# Fitting a minibinder to methionine aminopeptidase

How can a small helical protein fit a surface where acidic side chains lie among aromatic rings, histidines and nonpolar patches? Covering nonpolar groups is generally favorable, but burying a charge without a partner is costly. This site on bacterial methionine aminopeptidase poses that problem to a 68-residue binder.

Target sequence: MTIEHASELDAMQRVGALVARTLNTMTQAVRPGVTTGELDEVAAACARAAGGRSAPQLTYDFPGFTCISVNDEIVHGIPGPRVLRDGDVVTLDVTLELDGFMADSARTVIVGTGPRGAEQLVRTAHLALEAGLAAARPGKRVRDVGAAIDRTVRSYGARVFKELSGHGIGRQLHEEPSVPNWDDPSASMVLHEGLVIAVEPMIAGRVARVVEDDDGWTYRTHNGTVAVHEEHTIMIRNGEPLILTQV

Starting binder: MEELEKEFSPIIVEIAREIAEIMKKSKGSKKFDKRTKRKILFLMYDFGLSPPKRKKFWELLEFYKEEE

The predicted pose of the binder on its target:
Amino acid sequence: MTIEHASELDAMQRVGALVARTLNTMTQAVRPGVTTGELDEVAAACARAAGGRSAPQLTYDFPGFTCISVNDEIVHGIPGPRVLRDGDVVTLDVTLELDGFMADSARTVIVGTGPRGAEQLVRTAHLALEAGLAAARPGKRVRDVGAAIDRTVRSYGARVFKELSGHGIGRQLHEEPSVPNWDDPSASMVLHEGLVIAVEPMIAGRVARVVEDDDGWTYRTHNGTVAVHEEHTIMIRNGEPLILTQV
Amino acid sequence: MEELEKEFSPIIVEIAREIAEIMKKSKGSKKFDKRTKRKILFLMYDFGLSPPKRKKFWELLEFYKEEE
Repeated sequence: MTIEHASELDAMQRVGALVARTLNTMTQAVRPGVTTGELDEVAAACARAAGGRSAPQLTYDFPGFTCISVNDEIVHGIPGPRVLRDGDVVTLDVTLELDGFMADSARTVIVGTGPRGAEQLVRTAHLALEAGLAAARPGKRVRDVGAAIDRTVRSYGARVFKELSGHGIGRQLHEEPSVPNWDDPSASMVLHEGLVIAVEPMIAGRVARVVEDDDGWTYRTHNGTVAVHEEHTIMIRNGEPLILTQV
Repeated sequence: MEELEKEFSPIIVEIAREIAEIMKKSKGSKKFDKRTKRKILFLMYDFGLSPPKRKKFWELLEFYKEEE
């Protein structure tokens, strides 16, 4: 959406803050022995207490409240009986609806003592997100965001999933524009003040292709490599973008 | 044909072939079930199909629909 009124900004800040609080609560519950279904229940309780609903459930009839993706699962992992173990790399991806507005944010958490290189991969995704946000300015193009992300990811020896993109959001989960994580010449839309987008680097430590899992929802790496995902919903403005998915 | 396929990642080509098979089976119908509508939506936004790429994707889909 494009935020044009103070009431729209207030609504987007409320749903964004709820997403951030929900993510923080889920993160605090991550430990060896917890199931992804239990983490999803924590998120549902937090969101529902504030009147929030699952945007993936509303939009797609997704079988979970949130998306929880583990190790080689890149996105859209289904919460369930999977027990988290020491060394698992877990992405928590929360998209909520509140009062007709939606926001989306994700973070990757390492369970206990992570495998060698996993912390650097998570740090790389975070730095790539920061670089993308720094490029997200009025008068720039959508492709400039992806260029900053890809350049940062490559500088640390990692790779983006070019198949997967961020997106516009606000009144619906997915809106124009697509926001690629690389310098895609076709992503030529000019960023304007008030535009709301989800910026979401999805990366691996080496080249990997995206394949669909047999569950029809989960996307995973073809070769078992670990994937990491970091995301914020932002509003474009003069100066730095406003991060909506913060407390 | 092969040149058109090369413009898309393997996962997008796989999805295009799947949708084309659904369209063949529902000859004369343009109604998609919920799973197919979801896949189309993912192609538009999660898989980053810009408007120019969407046009080429529909061309690929028509080619597969007519394929034996």

Every structure and binding outcome here is computed, and none is measured. Mutations always refer to the binder, and each candidate is made from the working design, the best one so far.

## 1. E18R, R38K and Y45D

In binder helix 2, E18 lies near the target's like-charged E212. In helix 3, R38 touches target Y60, G216 and W217, while Y45 meets target H174, E175, E176 and S178. What is the call on E18R, R38K and Y45D: keep, cut or indifferent?

Keep; predicted binding improves greatly, and this becomes the working design. The binder shifts, R18 forms a salt bridge with target E212, K38 forms one with target D61, and D45 hydrogen-bonds to target Y60. Turning repulsion into attraction plausibly helps, though no mutation can be credited alone.

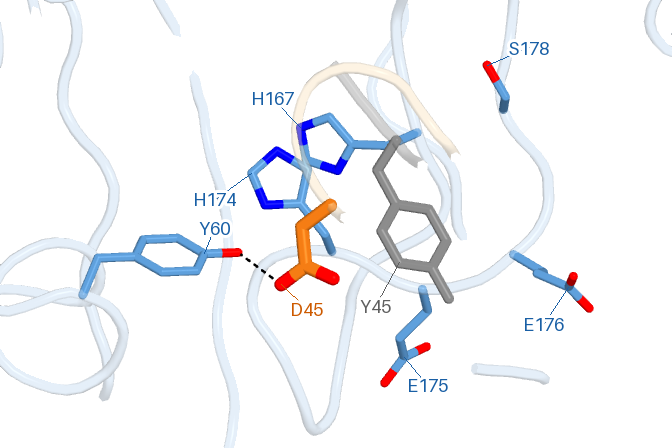
Y45D near target Y60, H174 and E176, with the old side chain gray, the new one orange and target residues blue. Each close-up shows one of several predicted models, with close polar atoms joined by dashes; the discussion ignores those that don't recur across predictions.

## 2. R18L, L41F and D46E

R18 pairs with target E212. In helix 3, L41 rests on target Y60 and D46 hydrogen-bonds to target Y219. Is predicted binding gained or reduced with R18L, L41F and D46E?

Reduced, so the candidate is dropped. L18 has no lasting partner, F41 only grazes target Y60, and E46 hydrogen-bonds to target H76 and H174. The lost salt bridge may outweigh those bonds.

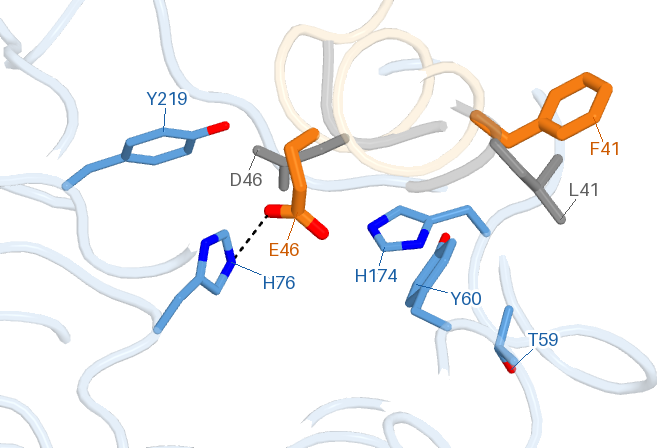
D46E and L41F with target Y60, H76, H174 and Y219.

## 3. I11M and K38D

I11, in helix 2, lies against target V210 and V211, while K38 touches target Y60 and pairs with target D61. Do I11M and K38D disrupt association?

Yes, predicted association suffers badly, and neither is kept. No reliable binding arrangement emerges, so new contacts cannot be assigned. Repulsion between D38 and target D61 is one possible cause.

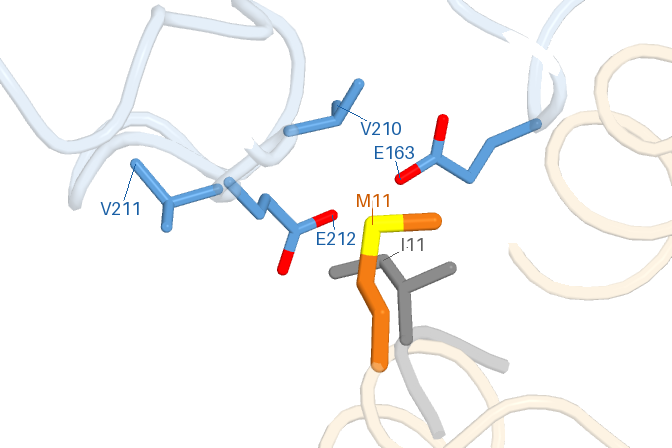
I11M with target E163, V210, V211 and E212.

## 4. I15K and L43A

I15, in helix 2, contacts target E212 and Y219, while L43, in helix 3, has no consistent target partner. Should I15K and L43A be kept or cut, or do they make no difference?

Keep them; modelled binding improves, giving a new working design. K15 forms a salt bridge with target E212 and a hydrogen bond to the backbone of target G216. A43 stays clear of the target. Lysine's fit to an acidic neighbor is the likelier explanation, but it is not tested separately.

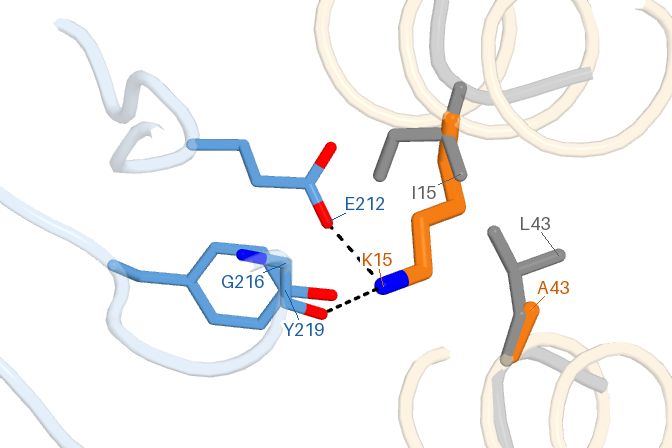
I15K and L43A with target E212, G216 and Y219.

## 5. E14D and K55E

Neither E14 in helix 2 nor K55 in helix 4 maintains contact with the target. Is binding gained or reduced with E14D and K55E?

Neither; predicted binding is about the same, and the working design stands. D14 sits near the negative charge of target E212, apparently at little cost, and E55 remains outside the interface.

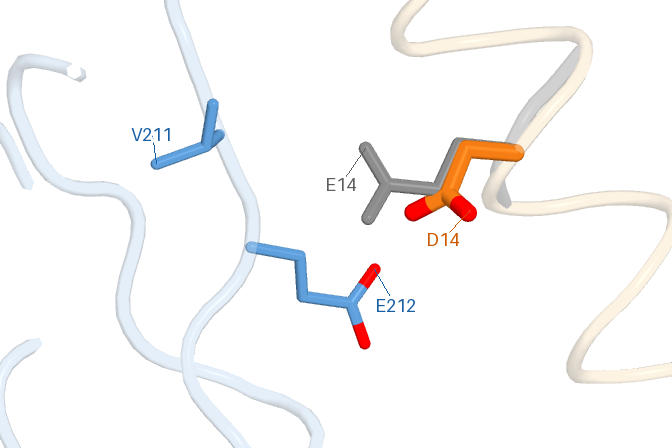
E14D with target V211 and E212.

## 6. I11H and F47Y

I11 now nestles among target E163, V210, V211, E212 and Y219, and F47, in helix 3, leans on that same tyrosine. Do I11H and F47Y disrupt association?

Yes, computed association is much poorer, and both are discarded. H11 retains only target E163, and Y47 scarcely reaches target Y219. Both mutations add polarity where nonpolar packing seems preferred.

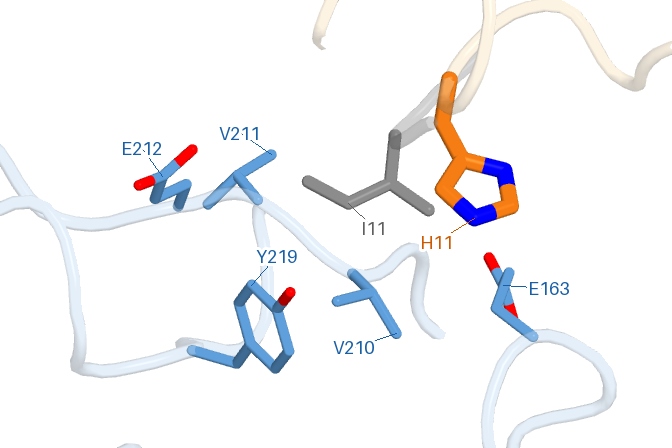
I11H with target E163, V210, V211 and Y219.

## 7. F42W and D46Y

F42, in helix 3, sits against target Y60, H76 and W217, while D46 now hydrogen-bonds to target H76 and Y219. What is the call on F42W and D46Y: keep, cut or indifferent?

Cut; predicted binding worsens. W42 keeps the old partners and adds target F62, while Y46 lies against target Y60, H76 and H174. The larger rings may crowd the site, although the contacts alone do not explain the decline.

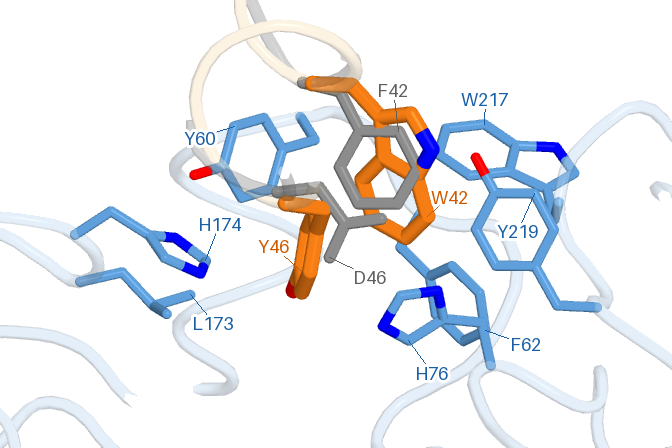
F42W and D46Y with target Y60, F62, H76, H174 and W217.

## 8. I11M

I11 touches target E163 and the strand residues V210, V211, E212 and Y219. Is binding gained or reduced with I11M alone?

Reduced, in the prediction, so isoleucine stays. M11 loses target V211 and E212, and binder F47 loses target Y219. A flexible, unbranched chain probably fits this patch less well than a compact, branched one.

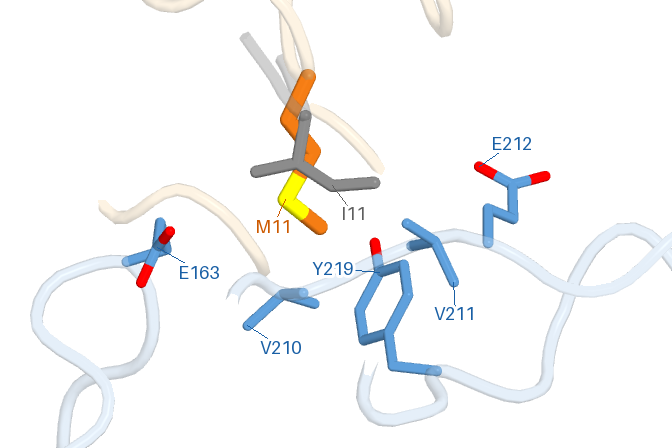
I11M with target V210, V211, E212 and Y219.

## 9. F42M, D46Q and F47L

F42 contacts target Y60, H76 and W217, D46 bonds to target H76 and Y219, and F47 rests on target Y219. Do F42M, D46Q and F47L disrupt association?

Yes, modelled association falls sharply, and the candidate is set aside. M42 adds target F62, Q46 keeps a hydrogen bond to target H76, and L47 trades target Y219 for E163. Binder K38 also loses its salt bridge. Removing both aromatic rings may loosen the seating of helix 3.

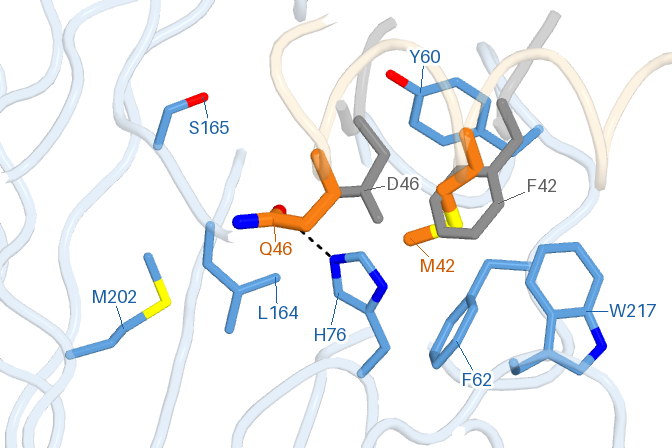
D46Q and F42M with target Y60, F62, H76 and W217.

## 10. I11W and D46P

I11 covers the patch around target V210 and V211, and D46 hydrogen-bonds to target H76 and Y219. For I11W and D46P, is the verdict keep, cut or indifferent?

Cut; predicted binding is far worse. The binder shifts, W11 meets target K162 and E163, and R18 loses its salt bridge. P46 touches target H76 and makes a backbone hydrogen bond with target S165. Tryptophan may be too bulky, and proline may strain helix 3.

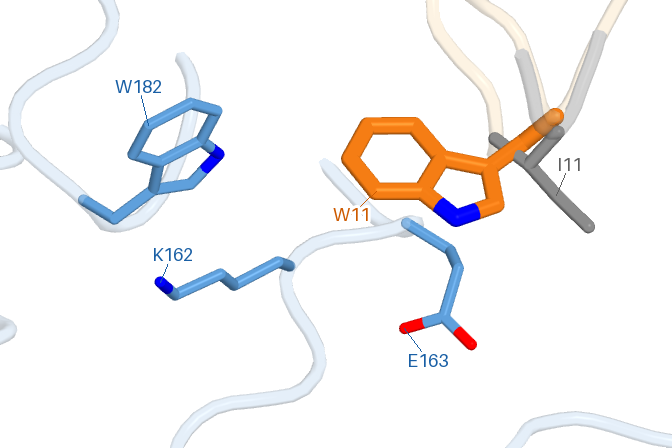
I11W with target K162, E163 and W182, the old binder overlaid on the new pose.

## 11. I11V and F42L

I11 spans target E163, V210, V211, E212 and Y219, while F42 meets target Y60, H76 and W217. Is binding gained or reduced with I11V and F42L?

Neither; computed binding is roughly level, and the pair is not adopted. V11 gives up target E212 and L42 gives up target H76, while binder F47 gains target E163 and L164. The smaller side chains seem to preserve enough nonpolar packing.

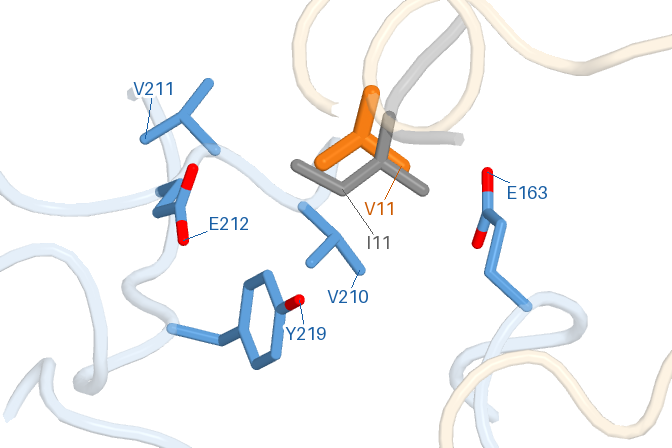
I11V with target E163, V210, V211 and Y219.

## 12. K38H and F47V

K38 touches target Y60 and pairs with target D61, and F47 lies against target Y219. Do K38H and F47V disrupt association?

Yes, predicted association is severely weakened, and both are rejected. The binder's placement is too uncertain to read contacts. Mostly neutral histidine would be a poor salt-bridge partner, and valine may be too short, but either could be responsible.

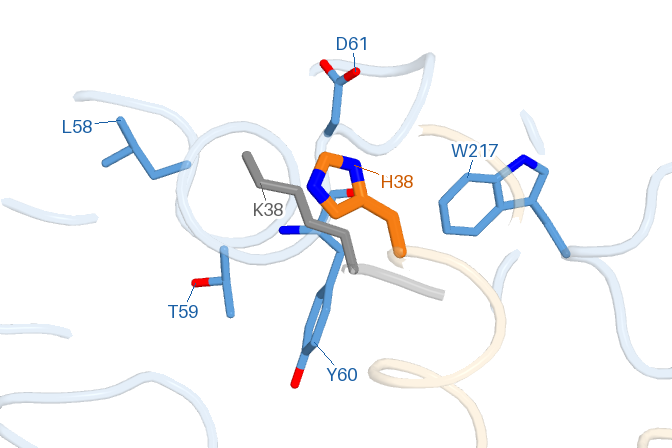
K38H with target Y60, D61 and W217.

## 13. D46T

D46 offers its carboxylate to target H76 and Y219 in hydrogen bonds. What is the call on D46T: keep, cut or indifferent?

Keep; predicted binding improves, and T46 joins the working design. It packs against those same rings, while binder F47 gains target E163 and L164, and binder P51 gains target E176. A small, neutral side chain probably costs less to bury here than a charged one.

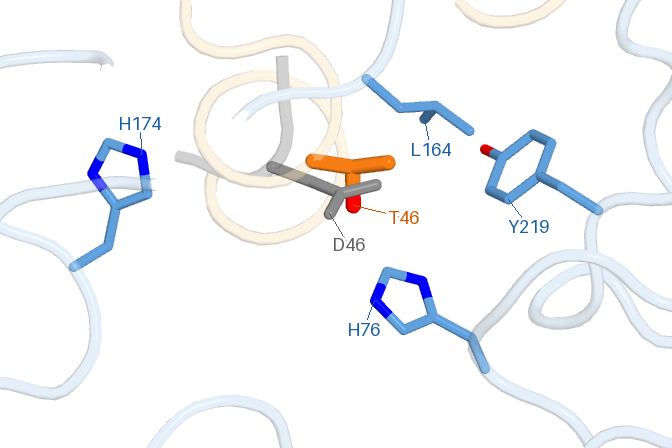
D46T with target H76, L164, H174 and Y219.

## 14. K6R

K6, in helix 1, makes no persistent contact with the target. Is binding gained or reduced with K6R?

Neither; modelled binding is essentially unchanged, so lysine stays. R6 also finds no partner, which probably explains why exchanging one positive charge for another matters little.

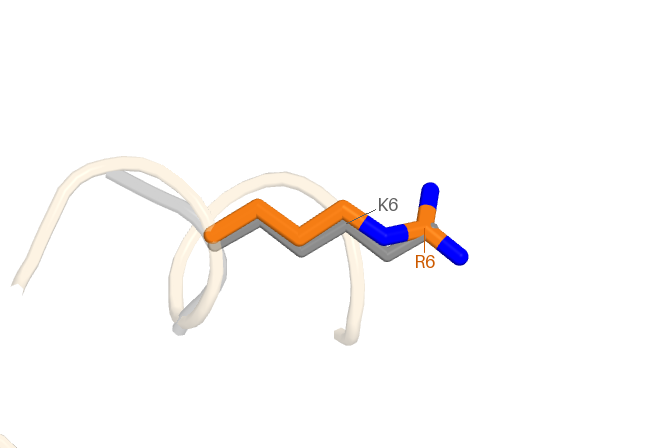
K6R, with no target residue near enough to draw.

## 15. I11V

I11 now contacts target E163, V210, V211 and Y219. Does I11V alone disrupt association?

No, predicted association is about the same, and the working design keeps isoleucine. V11 loses target E163 but holds the others, suggesting that branched, nonpolar packing on the strands matters most.

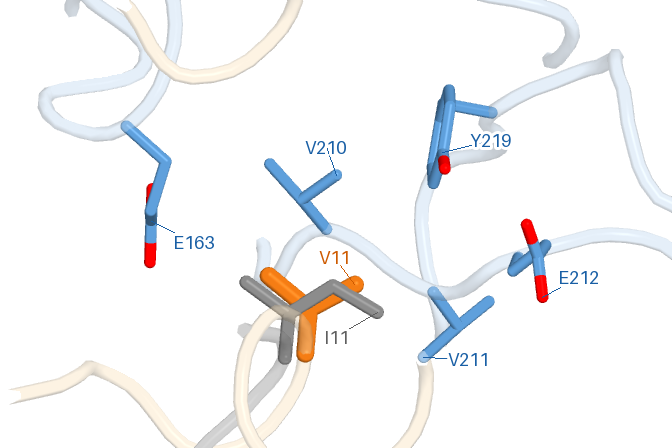
I11V with target E163, V210, V211 and Y219.

## What the predictions favor

The best design is candidate 13, which carries I15K, E18R, R38K, L43A, Y45D and D46T. It is predicted to bind far better than the starting binder, and its interface is modelled with confidence.

Final binder: MEELEKEFSPIIVEKARRIAEIMKKSKGSKKFDKRTKKKILFAMDTFGLSPPKRKKFWELLEFYKEEE

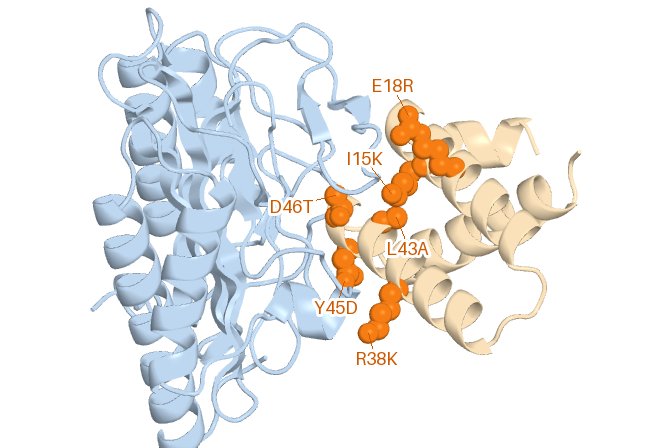
The final complex, with the target pale blue, the binder pale orange and side chains that differ from the start as orange spheres.

The predictions favor positive side chains facing the target's acids: binder K15 and R18 at target E212, and binder K38 at target D61. Binder L41 and D45 meet target Y60, through packing and a hydrogen bond. All these positions change only in combination, so their separate contributions remain inferred.

Nonpolar and neutral contacts carry much of the rest. Binder position 11 suits isoleucine or valine against target V210, V211 and Y219, and position 46 suits small, neutral threonine against target H76 and Y219. Phenylalanine serves at binder positions 42 and 47, although leucine at 42 is tolerated alongside I11V.

The predictions argue against methionine at binder position 11. Less directly, through combined mutations, they also discourage polar or bulky residues at 11, long side chains or proline at 46, replacing F47, and removing the positive charge at 18 or 38.